The target is a putative Se/S carrier protein-like domain-containing protein from Eubacterium, and the sequence used here may be a single domain of it. Its site for this antibody Fv is made up of two helical stretches and the loops that follow them. No experiment stands behind this document: all structures and outcomes are computed.

Target: MKEQDYYLLTFANTHAAMMAEGILKGLFEITIIPTLREISAGCGISIAIKALDIENVLKQLKTAKFDEALMDTYAVHHRDGKICPEPVCSK

Starting design: VH: QVQLQESGPGLVKPSETLSLTCTVSGGSMNNPVDAWTWIRQSPGKGLEWIGHIFSSGVTNYNPSLKSRLTISIDTSKTQFSLKLSSVTAADTAIYYCVRNDMENNFDIWGQGTMVTVSS VL: DIQMTQSPSSLSASVGDRVTITCQASQDVNDYVNWYQQKPGKAPKLLIYDATNLQTGVPSRFSGSGSGTDFTFTISSLQPEDIATYFCQHDKMQIWAFGGGTKVEIK

Predicted starting complex, target first:
Amino acid sequence: MKEQDYYLLTFANTHAAMMAEGILKGLFEITIIPTLREISAGCGISIAIKALDIENVLKQLKTAKFDEALMDTYAVHHRDGKICPEPVCSK
Amino acid sequence: QVQLQESGPGLVKPSETLSLTCTVSGGSMNNPVDAWTWIRQSPGKGLEWIGHIFSSGVTNYNPSLKSRLTISIDTSKTQFSLKLSSVTAADTAIYYCVRNDMENNFDIWGQGTMVTVSS
Amino acid sequence: DIQMTQSPSSLSASVGDRVTITCQASQDVNDYVNWYQQKPGKAPKLLIYDATNLQTGVPSRFSGSGSGTDFTFTISSLQPEDIATYFCQHDKMQIWAFGGGTKVEIK
């Protein structure tokens, strides 16, 4: 079965999620979804990002001086019909 | 080459509204990630960020000034402006307008204009 | 409301000396700290952005380091033209605050 990878941005609170949406809206194709149950986050809202866009999205958030402590990034894979989010460690 | 010039009254009476305009020449205001910024400097408070505006009309304000503050932009005139209401002697400062190019980490400052709040 | 506490408020040094100025943020500001130089009667000039990056055209004797809450600005060999007041500034989440400044003089 062929699975499409994507990324999720998750947030410590709703204000952070709204700020990130405001920074990215109009610049990237983003989708607002409920935070996956497999992910522990303070905010129930996440932003889904196409795999091709993730590097430029993270660059845009840094350019806008977004607080890195308020956000986590997950790579989402499908395995055997299940959704498998994995944390992304940036270095 | 882009240049910024502050203009407005140099003397403002207490309780009135301070109003300044920054005129931008040699460039446009169309880049959405440029922050059009007001900063002031006084002996009592040093450098103080007032706020900024983007070409979209989105603003960020210094929380200590937010209740008295309006920043506006007119991209067709290549101008942006500052209104600060209910001024006191504490608002006496040199006021700078600044283009903060967040994408390229570069800024252009105006020469500054002195505003005195006095009876 | 993030405050930047800068020290010292003034210093005096000889030509050729190493000069160090510090800023402490009241909260974690990641690496979102800039350093400005201001000479009398002039607007501030950006020297260093995002804690460590030297602005184009700025001499290499200037440098910055730090992340989180503790930041350092260094002039490796003080020159007569470096007489100025230096400011740190954070811009996290596009809200700015400046440090109180450090006046640098030559003995």

Residues are numbered sequentially along each chain, not by an antibody numbering scheme. Binder residues are marked heavy-chain or light-chain, and unmarked residues belong to the target. Each step modifies the parent, the best design so far.

## Step 1: CDR-L1 and CDR-L3

Under light-chain Tyr32→Thr/Met93→Arg, predicted binding is far worse. In the parent, light-chain Tyr32 rests against Lys65 and Phe66 and hydrogen-bonds to the Phe66 backbone. Light-chain Met93 lies against Met19, Phe66 and Asp67, with its backbone bonded to that of Lys65. Threonine has much less reach, and arginine brings charge to a partly hydrophobic patch, so either could be responsible. The variant cannot be placed reliably on the target, and the parent stays.

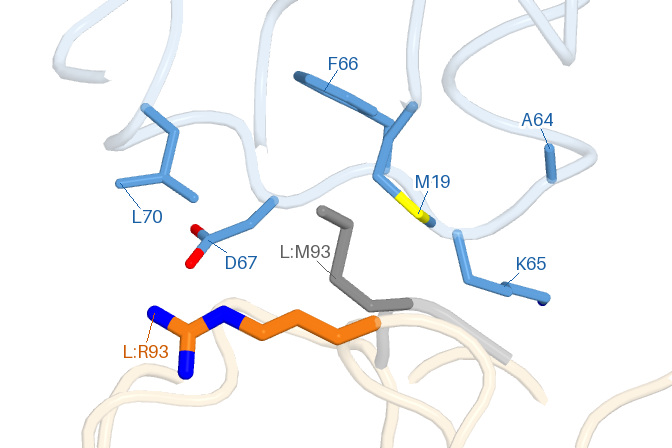
Light-chain Met93→Arg overlaid on the parent's pose near Met19, Phe66 and Asp67, with the old side chain gray, the new one orange and target residues blue. These views use one predicted model apiece and draw its polar contacts as dashes; some don't hold up in repeat predictions, and the text doesn't count them.

## Step 2: Moving a negative charge

Assuming the binder acquires heavy-chain Asn105→Asp and light-chain Asp50→Asn, the complex is expected to be less stable. Heavy-chain 105, in CDR-H3, goes from grazing Lys65 to forming a salt bridge with it. Light-chain 50, in CDR-L2, trades its salt bridge to that lysine for a hydrogen bond. The new charge apparently does not make up for the old, suggesting that placement matters. Neither change is kept.

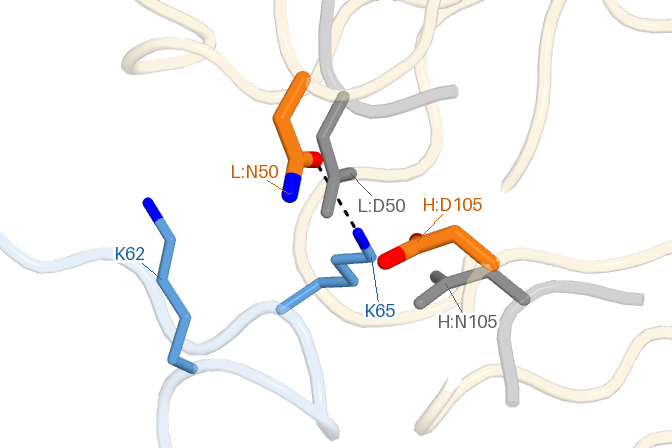
Heavy-chain Asn105→Asp and light-chain Asp50→Asn beside Lys62 and Lys65.

## Step 3: CDR-H2 and CDR-H3

Scoring heavy-chain Val58→Ser/Phe106→Val suggests better binding. Both side chains become smaller, but neither touches the target consistently before or after, so the contacts do not explain the gain. This variant becomes the parent.

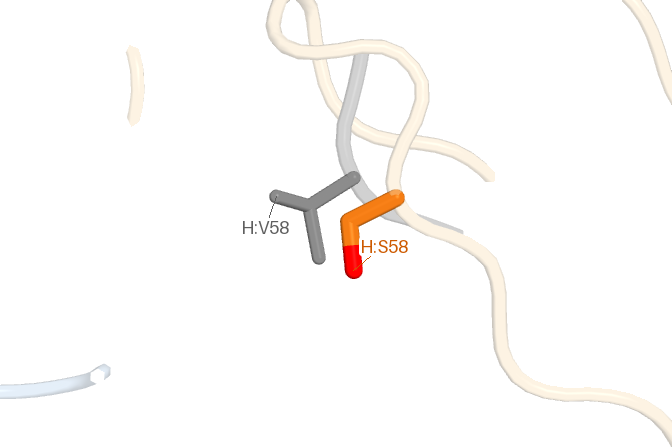
Heavy-chain Val58→Ser, with no target residue close enough to draw.

## Step 4: Aspartates to tyrosines

Modeling suggests that, upon light-chain Asp50→Tyr/Asp91→Tyr, the binder loses much of its affinity. Both aspartates form salt bridges with Lys65, and light-chain Asp91, in CDR-L3, also packs against it. Tyrosines remove the negative charge and probably crowd the lysine. No dependable pose emerges, and the parent stands.

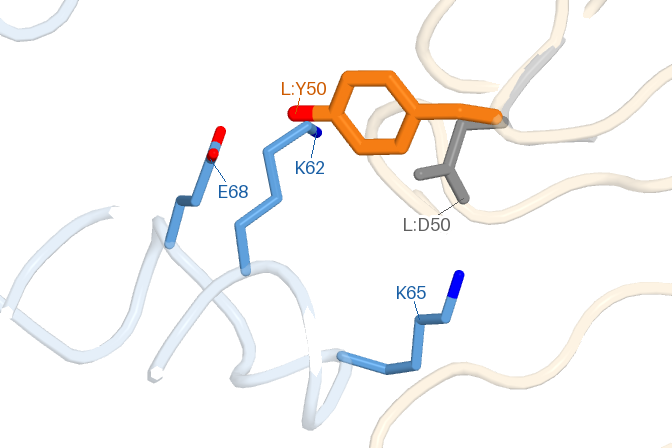
Light-chain Asp50→Tyr overlaid on the parent's pose near Lys62, Lys65 and Glu68.

## Step 5: Light-chain 32 and 92

Put simply, light-chain Tyr32→Trp/Lys92→Tyr is predicted to make this binder stick more tightly. The tryptophan gives up the tyrosine's Lys62 contact and its hydrogen bond to Phe66, but spreads across Lys65, Phe66 and Asp67. Light-chain Tyr92 still packs against Asp67, with a hydrogen bond replacing the salt bridge.

Elsewhere, heavy-chain Pro32 reaches Leu27, light-chain Met93 reaches Leu70 and light-chain Gln94 reaches Ile23. Light-chain Asn30 lets go of Glu68, and light-chain Asp31 loses its salt bridge to Lys62. Broader packing seems to outweigh the polar losses, though neither change can be credited alone. Both are carried forward.

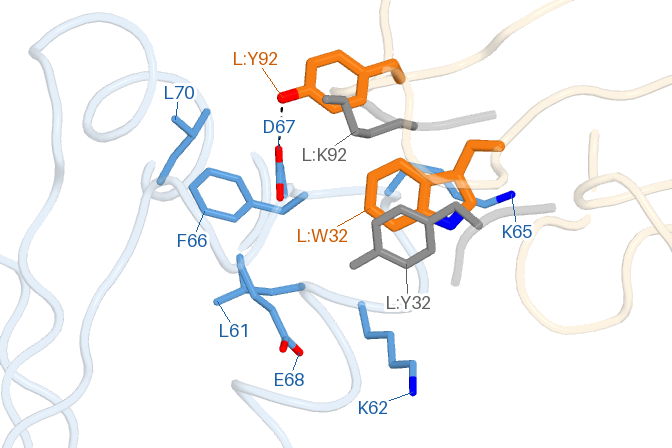
Light-chain Tyr32→Trp/Lys92→Tyr beside Lys65, Phe66 and Asp67.

## Step 6: Light-chain 50 and 93

Light-chain Asp50→Tyr/Met93→Leu likely gives a far poorer binder than the parent. Tyrosine cannot form the Lys65 salt bridge. Leucine is hydrophobic, but its branched shape may fit less well than flexible methionine among Met19, Phe66, Asp67 and Leu70. The variant's position on the target is uncertain, and it is dropped.

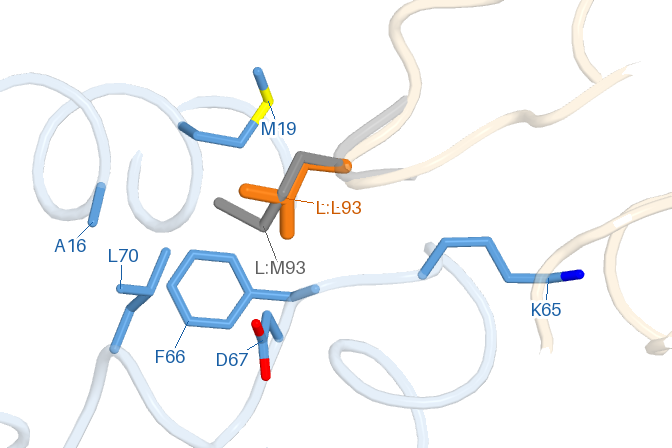
Light-chain Met93→Leu overlaid on the parent's pose near Met19, Phe66 and Leu70.

## Step 7: An amide and a phenyl ring

With light-chain Asp50→Asn/Tyr92→Phe, computed binding is far weaker. Asparagine lacks the charge that pairs with Lys65, and phenylalanine lacks the hydroxyl available to bond with Asp67. The same asparagine allowed a pose in step 2, but here no credible one is found. The missing hydroxyl or the absence of heavy-chain Asp105 might account for that, although the parents also differ. The pair is discarded.

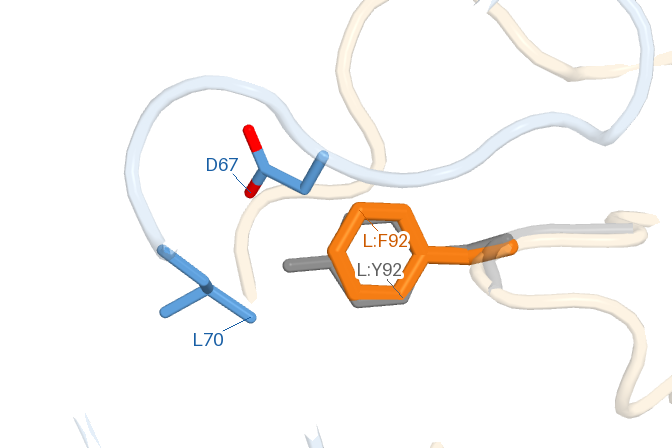
Light-chain Tyr92→Phe overlaid on the parent's pose near Asp67 and Leu70.

## Step 8: CDR-H2 and CDR-L2

If the binder takes on heavy-chain Ser58→Arg and light-chain Asp50→Val, the modeled complex is much less stable. In the current parent, heavy-chain Ser58 hydrogen-bonds to the backbone of Gly22, on a target helix. Arginine may be too long there, but valine's inability to pair with Lys65 could be explanation enough. The pose is unresolved, and the parent remains.

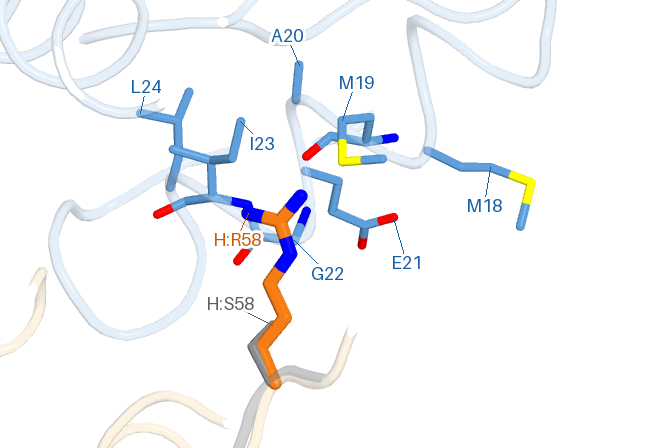
Heavy-chain Ser58→Arg overlaid on the parent's pose near Met19, Gly22 and Ile23.

## Step 9: Glutamate and glutamine

Scoring heavy-chain Ser56→Glu and light-chain Asp50→Gln suggests much poorer binding. Heavy-chain 56, in CDR-H2, shifts from brushing Lys25 to packing against Leu27, while light-chain Gln50 makes no lasting contact. Heavy-chain Val33 gains Thr63 and light-chain Gln94 gains a backbone bond to Ala64. However, heavy-chain Pro32 leaves Leu27, and light-chain Trp32 leaves Phe66 and Asp67. Losing the Lys65 salt bridge plausibly loosens the surrounding packing. Neither change is retained.

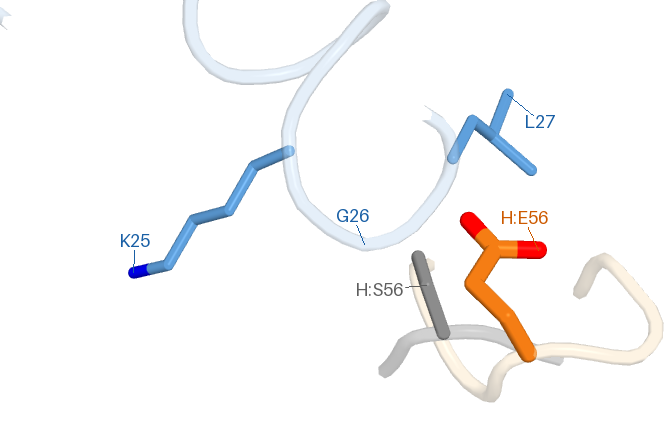
Heavy-chain Ser56→Glu beside Lys25, Gly26 and Leu27.

## Step 10: Aliphatic side chains in the heavy chain

Upon heavy-chain Pro32→Leu/Ser58→Ile, the binder roughly retains its modeled affinity. In CDR-H1, leucine meets Leu27 as proline does. Isoleucine loses the serine's hydrogen bond and only skims Gly22 and Lys25. That bond therefore looks dispensable, unless the leucine offsets its loss. With no clear gain, the parent stays.

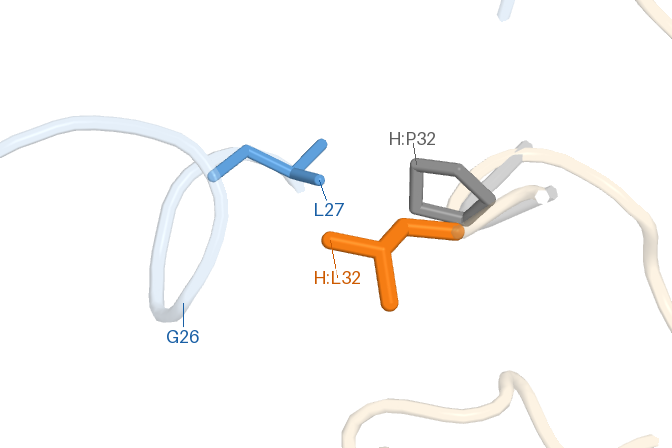
Heavy-chain Pro32→Leu beside Gly26 and Leu27.

## Step 11: CDR-H1 and CDR-L1

Heavy-chain Met29→Ile and light-chain Asn30→Tyr are predicted to make the binder hold on more tightly. Light-chain Asn30 hardly reaches Asp67, whereas the longer tyrosine packs against it and forms a hydrogen bond. Heavy-chain 29 stays out of steady contact, though heavy-chain Val33 now meets Leu27. The tyrosine is the more visible explanation, but an indirect effect of the isoleucine remains possible. This variant is the new parent.

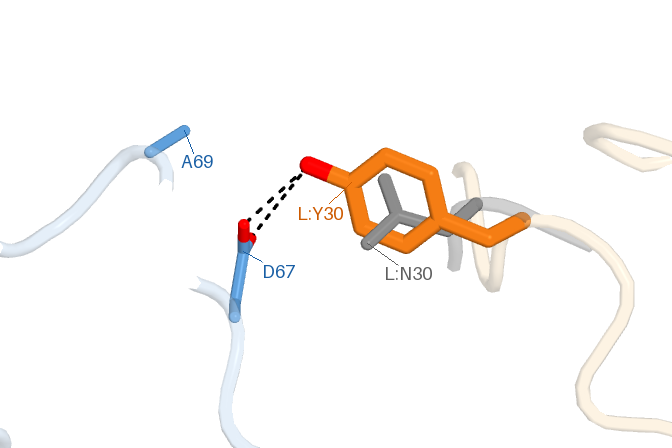
Light-chain Asn30→Tyr beside Asp67 and Ala69.

## Step 12: Heavy-chain 102 and light-chain 30

Heavy-chain Met102→Gln with light-chain Tyr30→Phe is likely on par with the parent. In CDR-H3, glutamine touches Thr63 and Ala64 as lightly as methionine does. Phenylalanine keeps the packing on Asp67 without the hydrogen bond. Heavy-chain Asn60 and light-chain Gln94 pick up Met19, and the latter also bonds to the Ala64 backbone. The ring may matter more than its hydroxyl, or these gains may compensate. The parent is retained.

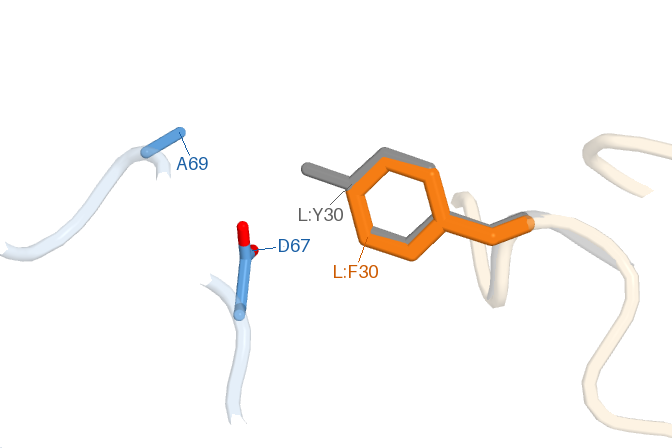
Light-chain Tyr30→Phe beside Asp67 and Ala69.

## Step 13: Within CDR-L3

Under light-chain Asp91→Ser/Met93→Leu, predicted binding falls sharply. Serine cannot form the aspartate's salt bridge with Lys65, and leucine reshapes the contact with Met19, Phe66 and Asp67. No trustworthy pose results. Because this leucine accompanies the loss of an aspartate both here and in step 6, its own effect is unknown. Both changes are set aside.

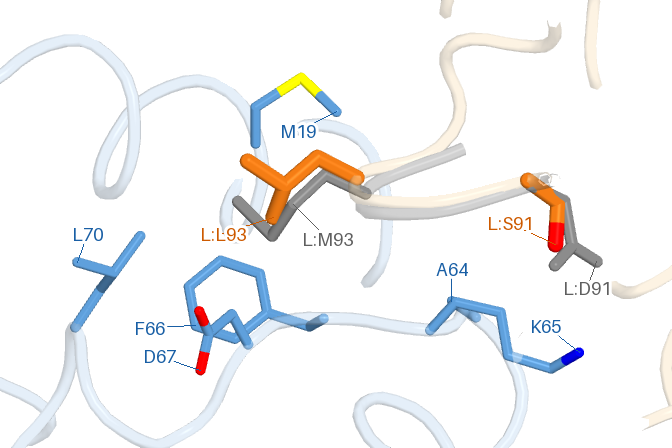
Light-chain Asp91→Ser/Met93→Leu overlaid on the parent's pose near Met19, Lys65 and Phe66.

## Step 14: CDR-H3 and CDR-L3

Given heavy-chain Met102→Ile and light-chain Gln94→Gly, the complex is expected to be far less stable. Heavy-chain Met102 only skirts Thr63 and Ala64, while light-chain Gln94 sits against Ile23 and Ala64. Glycine removes that side chain and may loosen the loop, making it the likelier cause, though the branched isoleucine could contribute. The variant has no well-defined pose and is not kept.

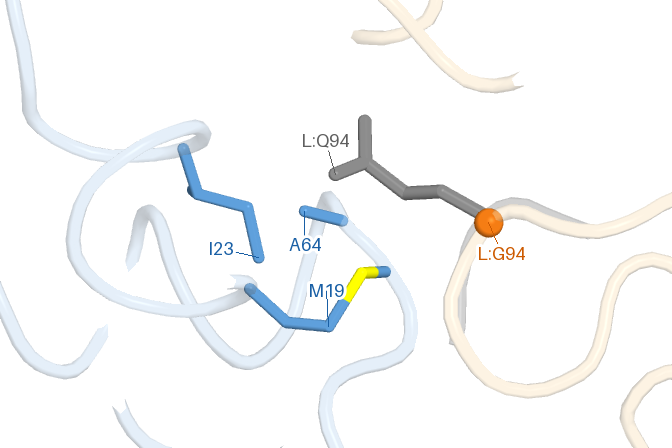
Light-chain Gln94→Gly overlaid on the parent's pose near Met19, Ile23 and Ala64.

## Step 15: Lysine and phenylalanine

Scoring light-chain Tyr30→Lys/Gln94→Phe points to far poorer binding. Lysine replaces the tyrosine's packing and hydrogen bond at Asp67 with a salt bridge, and phenylalanine still contacts Ile23 and Ala64. Meanwhile, heavy-chain Val33 leaves Leu27, and light-chain Asp91 stops packing against Lys65. An exposed salt bridge may be a poor substitute for a ring, or the rigid phenylalanine may push the interface out of register. The parent stands.

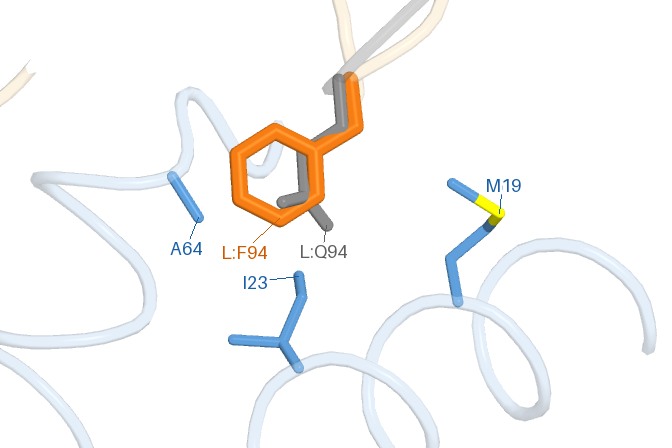
Light-chain Gln94→Phe beside Met19, Ile23 and Ala64.

## Step 16: Neighbors in CDR-L3

Modeling indicates that, upon light-chain Asp91→Tyr/Tyr92→Trp, the binder suffers a large loss of affinity. Tyrosine removes a charge partner of Lys65, and tryptophan changes the ring size and hydrogen-bond geometry facing Asp67. The variant cannot be positioned with confidence. The lost charge would fit steps 4 and 13, so the tryptophan cannot be judged separately. The parent stays.

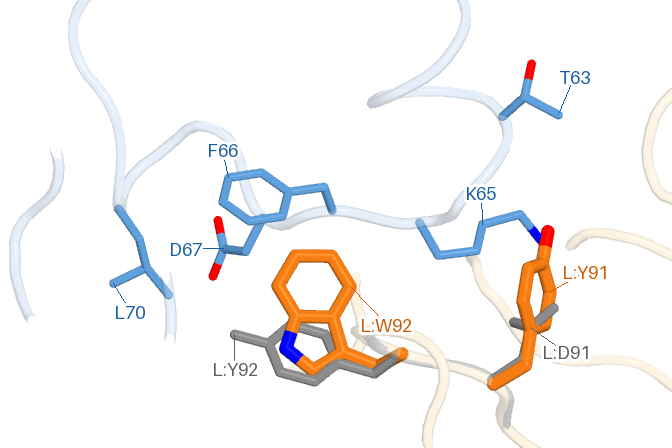
Light-chain Asp91→Tyr/Tyr92→Trp overlaid on the parent's pose near Lys65, Phe66 and Asp67.

## Step 17: Heavy-chain 58 and light-chain 94

Heavy-chain Ser58→Asn and light-chain Gln94→Arg are predicted to make the binder stick far less tightly. The serine nestles against Gly22 and bonds to its backbone, while the glutamine contacts Ile23 and Ala64. No reliable pose is found for the variant. Since heavy-chain 58 accepts isoleucine in step 10, suspicion falls more on the long, charged arginine at a nonpolar patch. Neither change is adopted.

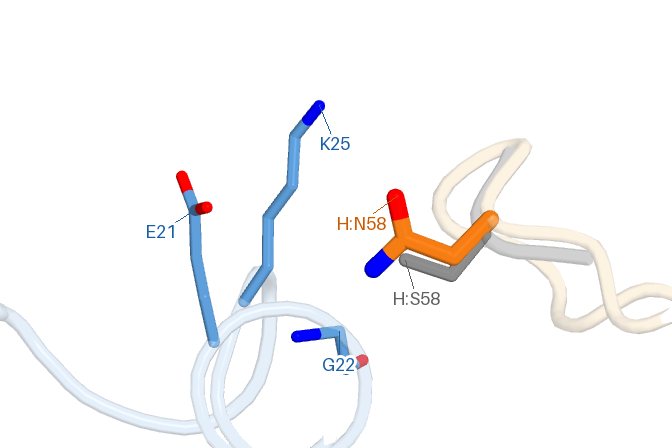
Heavy-chain Ser58→Asn overlaid on the parent's pose near Glu21, Gly22 and Lys25.

## What the predictions favor

The best design comes from step 11 and carries heavy-chain Met29→Ile/Val58→Ser/Phe106→Val and light-chain Asn30→Tyr/Tyr32→Trp/Lys92→Tyr. It is predicted to bind far better than the starting design, with a confidently modeled interface.

Final design: VH: QVQLQESGPGLVKPSETLSLTCTVSGGSINNPVDAWTWIRQSPGKGLEWIGHIFSSGSTNYNPSLKSRLTISIDTSKTQFSLKLSSVTAADTAIYYCVRNDMENNVDIWGQGTMVTVSS VL: DIQMTQSPSSLSASVGDRVTITCQASQDVYDWVNWYQQKPGKAPKLLIYDATNLQTGVPSRFSGSGSGTDFTFTISSLQPEDIATYFCQHDYMQIWAFGGGTKVEIK

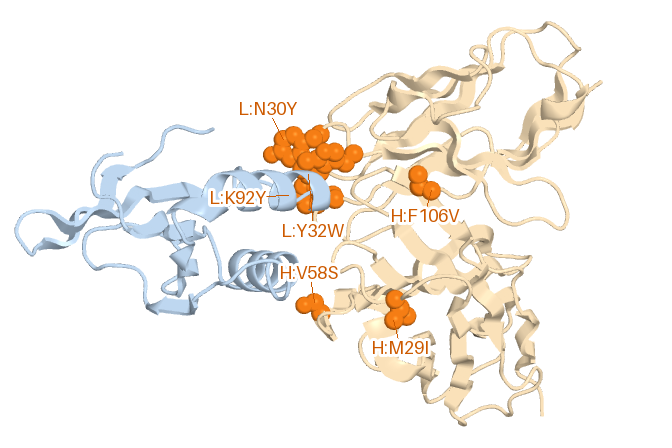
The final complex, with the target pale blue, the binder pale orange and the side chains that differ from the start as orange spheres.

The light chain carries most of the interface, on the target loop from Lys65 to Asp67. The predictions favor aspartates at light-chain 50 and 91 to pair with Lys65. Every variant replacing either fares worse, although each also carries a second change.

Around Asp67, they favor aromatic side chains: tryptophan at light-chain 32, tyrosine at light-chain 92, and tyrosine or perhaps phenylalanine at light-chain 30. The designs with these rings outperform those with lysine in their place, despite lysine's salt bridge. Flexible, uncharged side chains are favored at light-chain 93 and 94, with methionine against Met19 and Phe66 and glutamine against Ile23 and Ala64.

The heavy chain appears more tolerant, supplying hydrophobic contact with Leu27 from positions 32 and 33 and a serine at 58 beside Gly22. The predictions argue against neutralizing the partners of Lys65, putting arginine at light-chain 93 or 94, or stripping side-chain bulk from light-chain 32 or 94.